# A nanobody against a PqqD family protein

A binding site made of β-strands poses two chemical problems at once. Its exposed backbone groups need hydrogen-bond partners at the right distance and angle, while the greasy side chains between them need to be shielded from water. Such a site was the subject here: strands, loops and a neighbouring stretch of helix on a PqqD family protein from a Verrucomicrobiota bacterium. The binder was a 122-residue nanobody. All structures and binding outcomes below were predicted by a model, and none was measured experimentally.

Target sequence: MTMDSIVVAGNDQVTTDLDGETIGLQMANGIYFNLNPVGTSVWKLIQEPRKVRRIYEELINEYTVQPEVCERDLLALLQQLAEAQLVIVES

Starting nanobody: QVQLQESGGGSVQAGGSLTLSCAASGYTSSIAIMGWFRQAPGKENEGVAAIILRSGSTTYADSVKGRFTISRDNAKDTVYLRMNSLKPEDTAIYYCASWQYTPGLLSEPEYWGQGTQVTVSS

Numbering runs sequentially along each chain and follows no antibody scheme. At the start, the binder's CDR2 loop lay against target Val14, Thr16, Leu18 and Met27. CDR1 met target Leu25 and Tyr32, while CDR3 covered the strand around Tyr32 and reached the helix at Ala84. Each design made one edit to the parent, meaning the best design up to that point, and was compared with it.

## Design 1: E108T

Binder Glu108, in CDR3, only grazed target Gly30 and Ile31. With threonine there, the design ranked level with the parent, which was kept. Thr108 just brushed Gly30, and the position was probably too peripheral for the lost charge to matter.

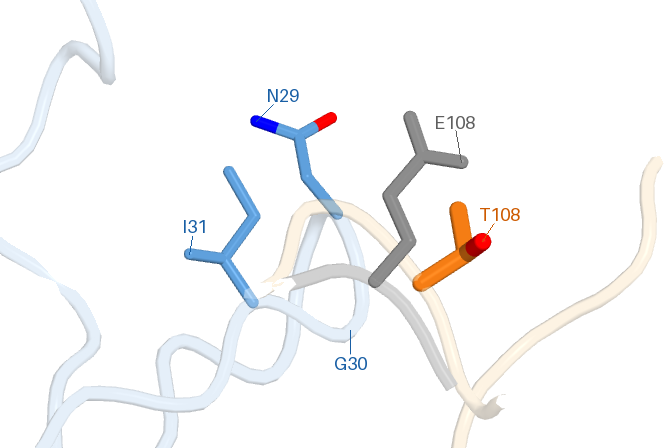
E108T near target Asn29, Gly30 and Ile31, with the old side chain in gray, the new one in orange and target residues in blue. Only one of the repeated predictions is pictured each time, with dashes for its possible hydrogen bonds; the text counts only contacts that most of the models share.

## Design 2: I52D

In CDR2, binder Ile52 rested against target Thr16 and was changed to aspartate. The design ranked lower and was dropped. The model could not place this binder with confidence, so no new contacts could be read. A carboxylate is costly to strip of water, and was plausibly a poor substitute for a branched hydrocarbon here.

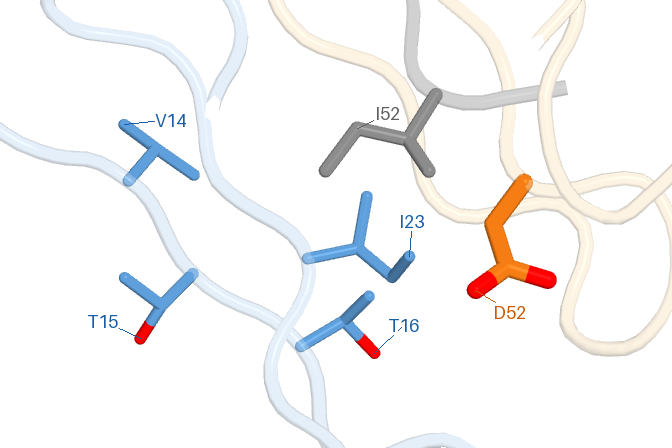
I52D with target Val14, Thr15, Thr16 and Ile23.

## Design 3: L105V

The CDR3 residue Leu105 made only glancing contact with target Tyr32, Phe33 and Asn34. Shortening it to valine improved the modelled interface, and this design became the parent.

Val105 lay lightly against target Ile31, Tyr32 and Phe33 and, around the helix, Gln80, Leu81, Ala84 and Leu86. The backbone hydrogen bond with target Tyr32 passed from binder Ser107 to Leu106, which now leaned on Tyr32 in place of Phe33. A compact hydrophobic side chain may have let the loop settle differently along the strand.

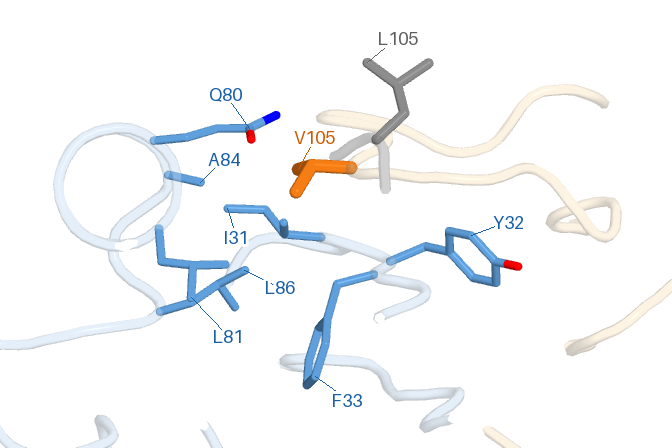
L105V among target Ile31, Tyr32, Phe33, Gln80, Leu81, Ala84 and Leu86.

## Design 4: A32F

Binder Ala32, in CDR1, sat at the edge of contact with target Tyr32. Phenylalanine in its place brought a large predicted loss and was not kept. The ring did reach target Leu18 and Ile23, but binder Tyr101 already served that patch. Crowding may therefore have outweighed the added hydrophobic contact.

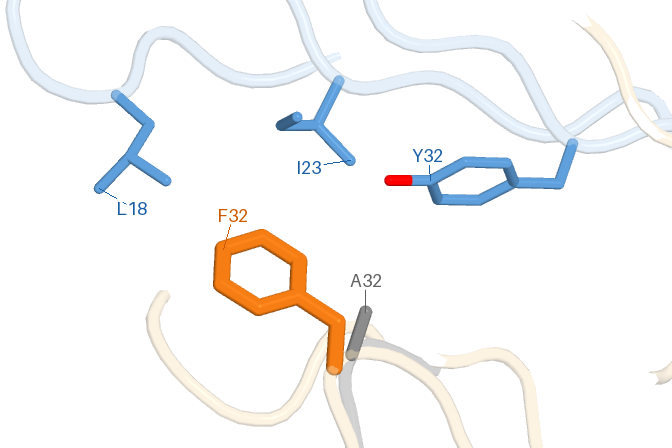
A32F with target Leu18, Ile23 and Tyr32.

## Design 5: W99S

Trp99, in the binder's CDR3, lay against target Leu25, Gly30 and Tyr32 and gave a hydrogen bond to the Gly30 backbone. The serine version ranked far lower and was discarded. No reliable binding arrangement emerged, probably because so short a side chain could neither cover that surface nor reach the backbone.

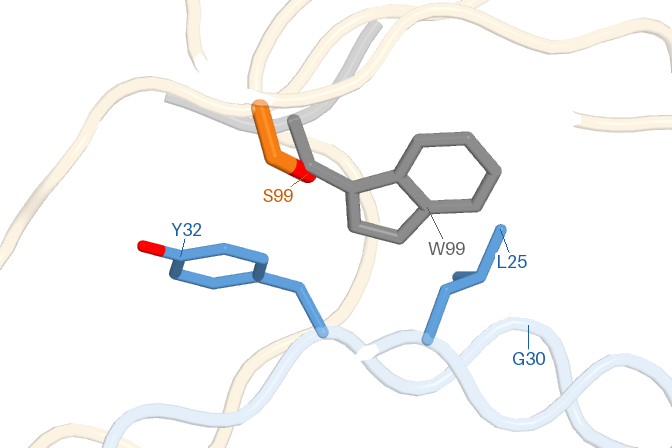
W99S with target Leu25, Gly30 and Tyr32.

## Design 6: G104A

Binder Gly104, in CDR3, formed a backbone-to-backbone hydrogen bond with target Asn34. When alanine added a methyl group, the modelled interface deteriorated, so glycine stayed.

Ala104 merely skimmed Asn34, whose backbone bond moved to binder Val105. Binder Thr102 gained contact with target Tyr32, as did Val105 with Gln80, but Thr102 and Leu106 both lost their backbone hydrogen bonds to Tyr32. The loop seemed to need glycine's small size or conformational freedom to stay aligned with the strand.

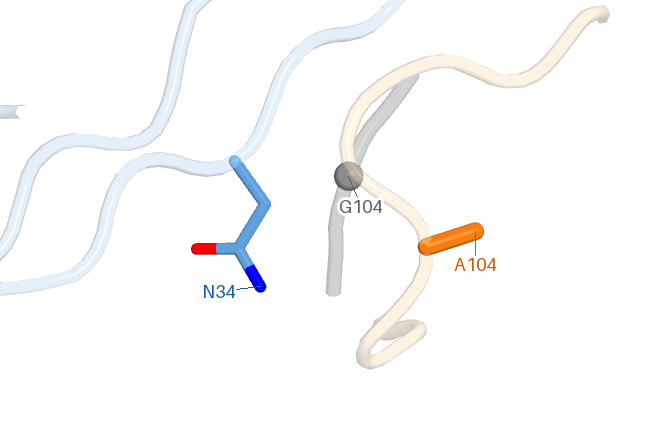
G104A beside target Asn34.

## Design 7: Y101W

The ring of binder Tyr101, in CDR3, covered target Leu18 and Ile23. Enlarging it to tryptophan gave a predicted loss, and the parent stood. Trp101 met the same residues, so the contacts did not explain the result.

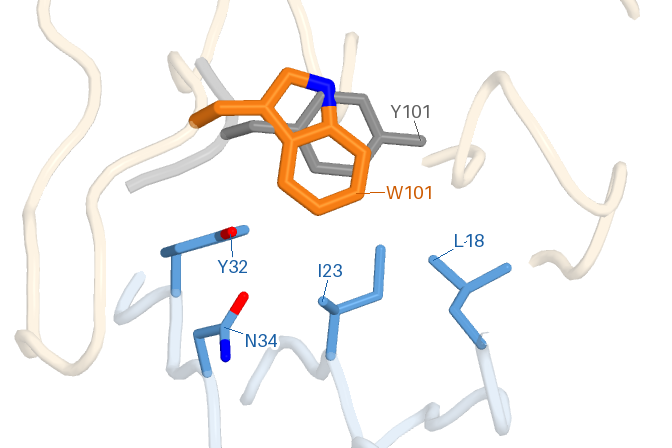
Y101W with target Leu18, Ile23, Tyr32 and Asn34.

## Design 8: S107D

In the parent, the CDR3 residue Ser107 was only loosely in touch with target Asn29, Gly30 and Ile31. Aspartate left the ranking essentially unchanged and was not adopted. It kept the same faint contacts, suggesting a position exposed enough for a charge to remain in water.

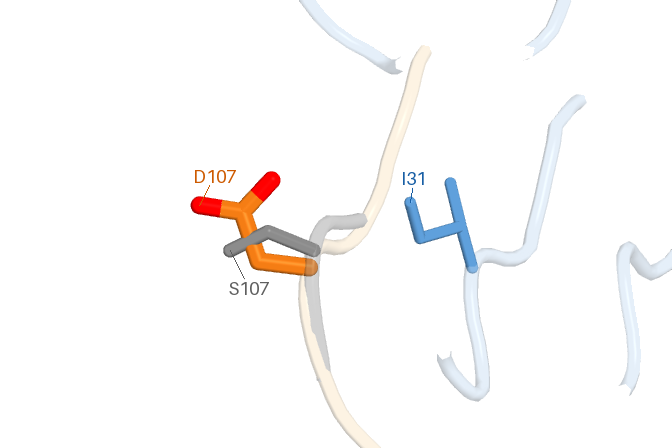
S107D next to target Ile31.

## Design 9: I52M

Binder Ile52, which by now lay along target Val14, Thr15 and Thr16, was replaced with methionine. This design ranked below the parent and was set aside.

Met52 kept those contacts and reached Gly24 as well, but binder Ser55 lost its hydrogen bond to target Thr16. Taken with the aspartate result, this suggested that the position needed both the hydrophobicity and the compact, branched shape of isoleucine.

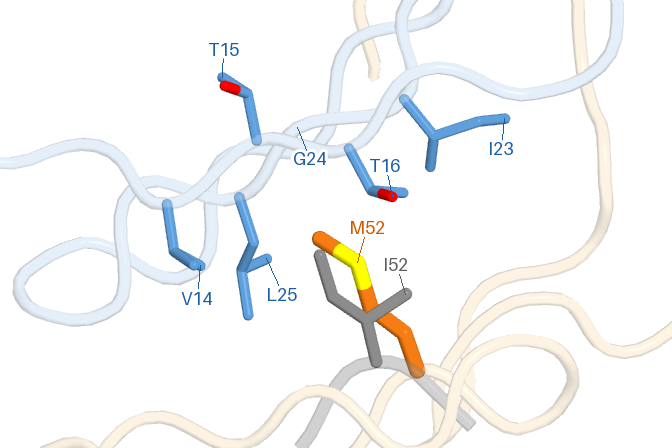
I52M with target Val14, Thr15, Thr16, Ile23, Gly24 and Leu25.

## Design 10: R54A

Arg54, in the binder's CDR2, leaned on target Leu18. Its salt bridge to target Asp19, seen in the starting model, was absent from the parent. Trimming it to alanine produced a predicted gain, and R54A was carried forward with L105V.

Ala54 hardly reached Leu18, and no new contact accounted for the gain. Possibly a long, flexible, charged side chain had cost more to hold beside a leucine than it returned.

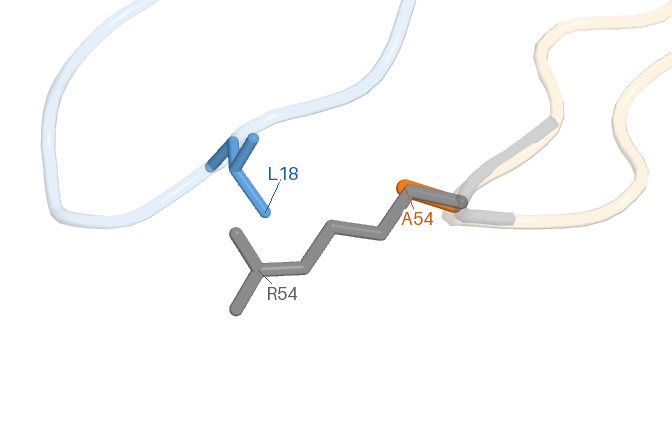
R54A beside target Leu18.

## Design 11: W99L

Leucine was substituted for binder Trp99, which covered target Leu25, Gly30 and Tyr32 and bonded to the Gly30 backbone. The modelled interface deteriorated sharply, and tryptophan was retained.

As with serine, the model found no dependable placement. Hydrophobicity alone seemed insufficient: both replacements lacked the broad indole ring and its NH donor, although these designs could not separate the two features.

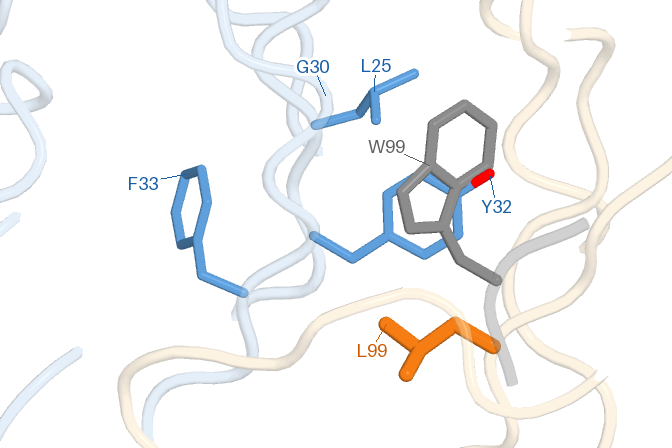
W99L with target Leu25, Gly30, Tyr32 and Phe33.

## Design 12: L106V

Binder Leu106, in CDR3, rested on target Tyr32 and shared a backbone hydrogen bond with it. With valine the design ranked higher and took over as parent, now carrying R54A/L105V/L106V.

Val106 preserved both interactions, and binder Ile33 gained contact with target Ile23. Valine branches at its β-carbon and favors an extended backbone, which may have suited pairing with a strand. Its smaller size may also have let CDR1 draw closer.

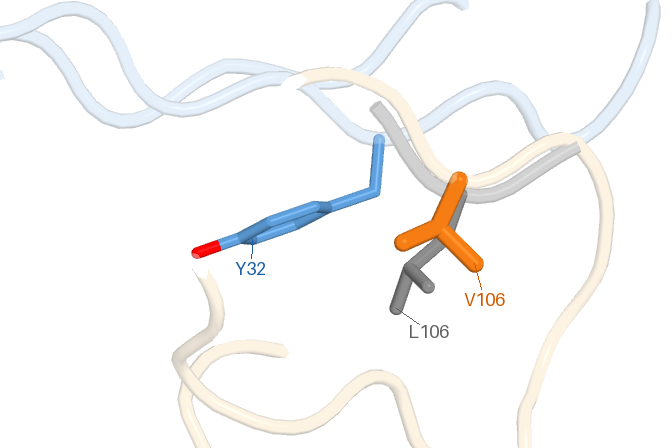
L106V against target Tyr32.

## Design 13: V105P

Binder Val105 now sat against Gln80 in the target's helix. Exchanging it for proline caused a large predicted loss, and the edit was rejected.

Pro105 only grazed target Tyr32, Phe33 and Gln80. The backbone bond between binder Gly104 and target Asn34 disappeared, along with the contact of binder Ile33 with target Ile23. Proline's ring restricts the backbone and probably bent the loop away from its pairing geometry.

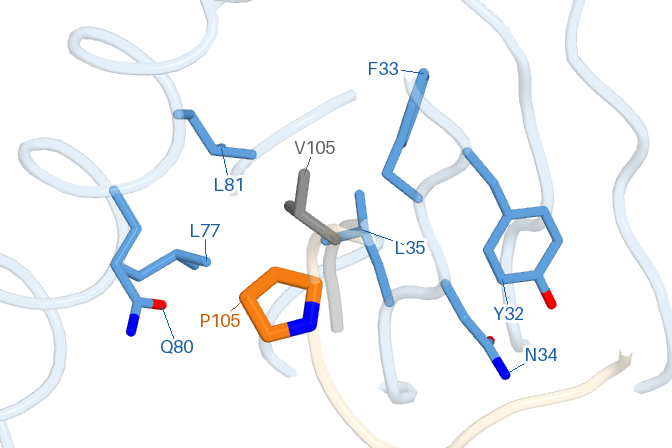
V105P with target Tyr32, Phe33, Asn34, Leu77, Gln80 and Leu81.

## Design 14: V105T

The same Val105, resting against target Gln80, was changed to threonine, which swaps a methyl for a hydroxyl. The design ranked far below the parent, and valine remained.

Thr105 took the backbone bond with target Asn34 away from Gly104. Binder Ser107 gained a backbone bond with target Tyr32, and Val106 met target Ile31, but Ile33 lost target Ile23 and Tyr101 lost target Leu18. Because threonine and valine have nearly the same shape, the likely cause was a polar group in largely greasy surroundings, which shifted the loop.

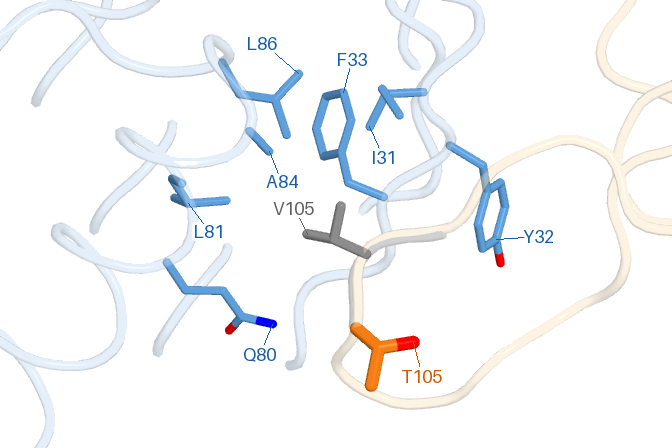
V105T among target Ile31, Tyr32, Phe33, Gln80, Leu81, Ala84 and Leu86.

## Design 15: S107F

Binder Ser107, which skirted target Asn29, Gly30 and Ile31, was replaced by phenylalanine. The outcome was a predicted loss, leaving the parent in place.

Phe107 settled against target Ile31 and Ala84, while binder Ile33 lost target Ile23. Since aspartate had been tolerated, bulk was the likelier problem: accommodating the ring may have tilted the binder away from contacts elsewhere.

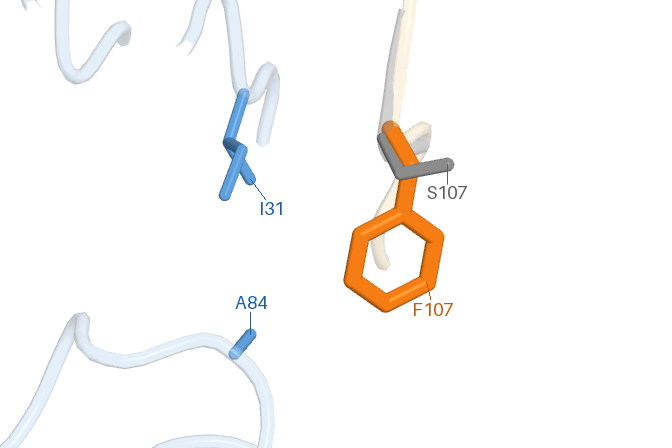
S107F with target Ile31 and Ala84.

## Design 16: T58I

Thr58, in the binder's CDR2, had only marginal contact with target Val14. Isoleucine made no appreciable difference to the modelled interface and was not carried forward. Its contact with Val14 was just as slight, so the extra hydrocarbon apparently had little to bury.

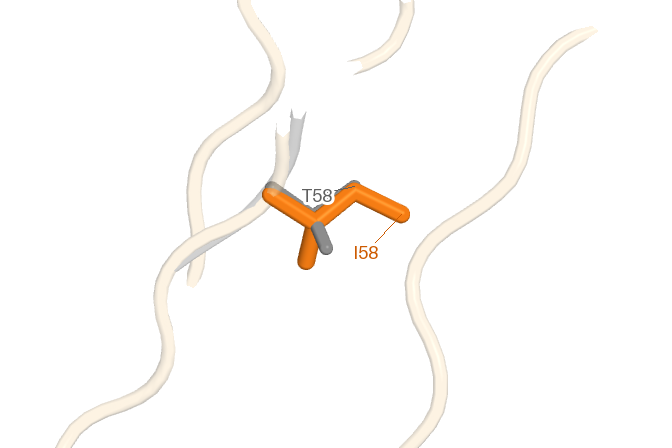
T58I, with no target residue close enough to be drawn.

## Design 17: G104W

Tryptophan was put in place of binder Gly104, the backbone partner of target Asn34. This design ranked much lower and was dropped.

Trp104 kept the Asn34 bond and reached target Leu77, and binder Ala32 gained contact with target Tyr32. However, binder Thr102 lost its backbone bond to Tyr32, and Tyr101 lost target Leu18. As with alanine, adding a side chain seemed to displace the neighbouring part of CDR3.

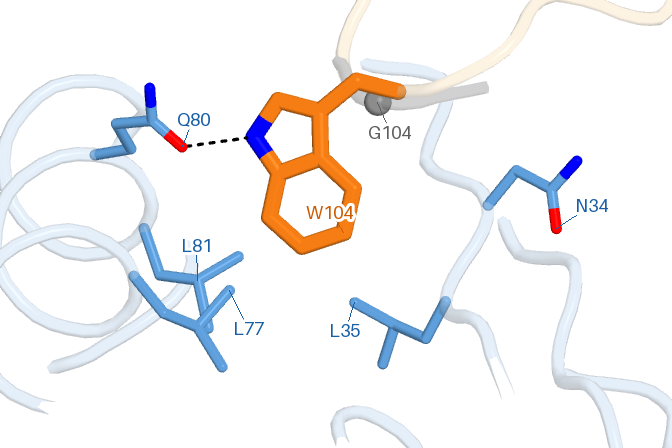
G104W with target Asn34, Leu35, Leu77, Gln80 and Leu81.

## Design 18: G104R

Binder Gly104, with its backbone bond to target Asn34, was next changed to arginine. The modelled interface deteriorated markedly, and the parent was unchanged.

Arg104 only brushed target Tyr32, Phe33 and Asn34, without the hydrogen bond. Small, aromatic and charged replacements had all done worse than glycine, pointing to a constraint of space or backbone shape.

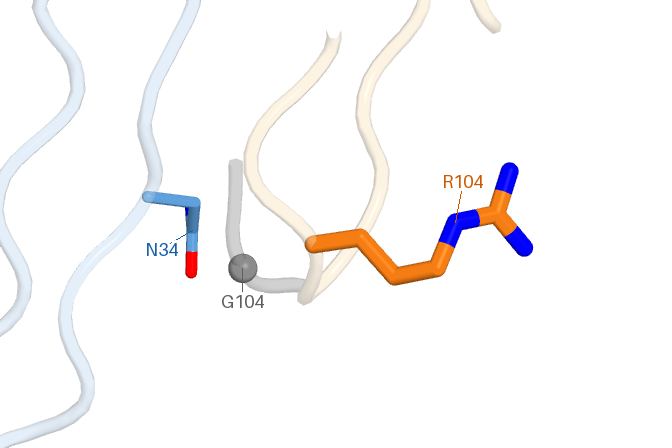
G104R beside target Asn34.

## Design 19: S55F

In CDR2, binder Ser55 both touched target Thr16 and formed a hydrogen bond with it. Phenylalanine ranked lower and was not kept. The ring lay against Thr16 and Leu18, but the hydrogen bond was gone, and the added hydrophobic contact apparently did not compensate.

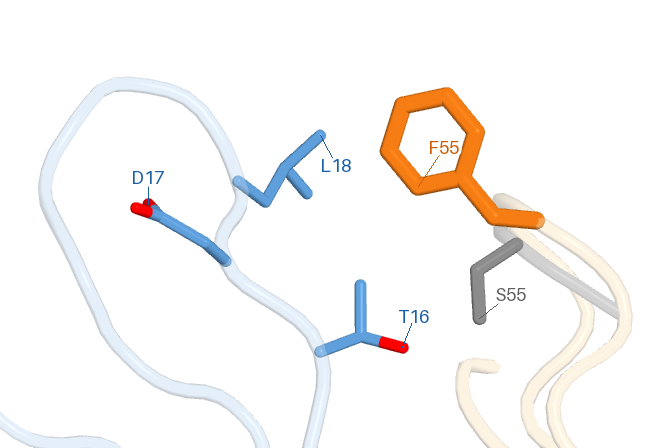
S55F with target Thr16, Asp17 and Leu18.

## The resulting nanobody

The best design overall was R54A/L105V/L106V, from design 12. It ranked far higher than the starting nanobody, and its interface was predicted with confidence.

Final sequence: QVQLQESGGGSVQAGGSLTLSCAASGYTSSIAIMGWFRQAPGKENEGVAAIILASGSTTYADSVKGRFTISRDNAKDTVYLRMNSLKPEDTAIYYCASWQYTPGVVSEPEYWGQGTQVTVSS

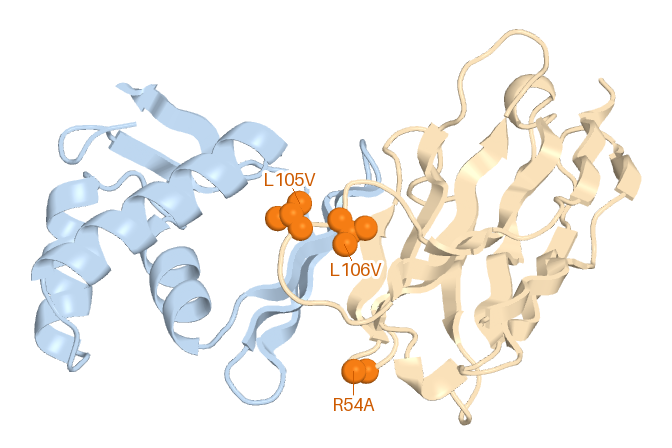
The whole final complex, with the target in pale blue, the binder in pale orange and the side chains that differ from the start as orange spheres.

## What this target wants from a binder

The predictions favored a CDR3 that followed the target's strand closely, with backbone hydrogen bonds from binder Thr102 and Val106 to target Tyr32, and from Gly104 to target Asn34. Position 104 was best left as glycine. Positions 105 and 106 preferred valine to leucine, and proline or threonine at 105 brought large predicted losses.

Around that pairing, the model favored tryptophan at binder position 99, covering target Leu25, Gly30 and Tyr32 and bonding to the Gly30 backbone. It also favored tyrosine at 101 over target Leu18 and Ile23, isoleucine at 52 along Val14 to Thr16, a small hydrogen-bonding serine at 55, and alanine over arginine at 54. Binder Ile33, Ala50 and Thr59 completed the interface against target Val14, Ile23, Leu25, Met27 and Tyr32, but were never varied.

Peripheral positions 58 and 108 were indifferent to the edits tried, as was 107 to aspartate. The main things to avoid were shrinking Trp99, putting a negative charge at 52, and adding bulk for the sake of contact. Large rings at binder positions 32, 55, 104 and 107 all reached more of the target, yet each ranked lower. The predictions favored compact side chains that left the backbone pairing and the existing contacts intact.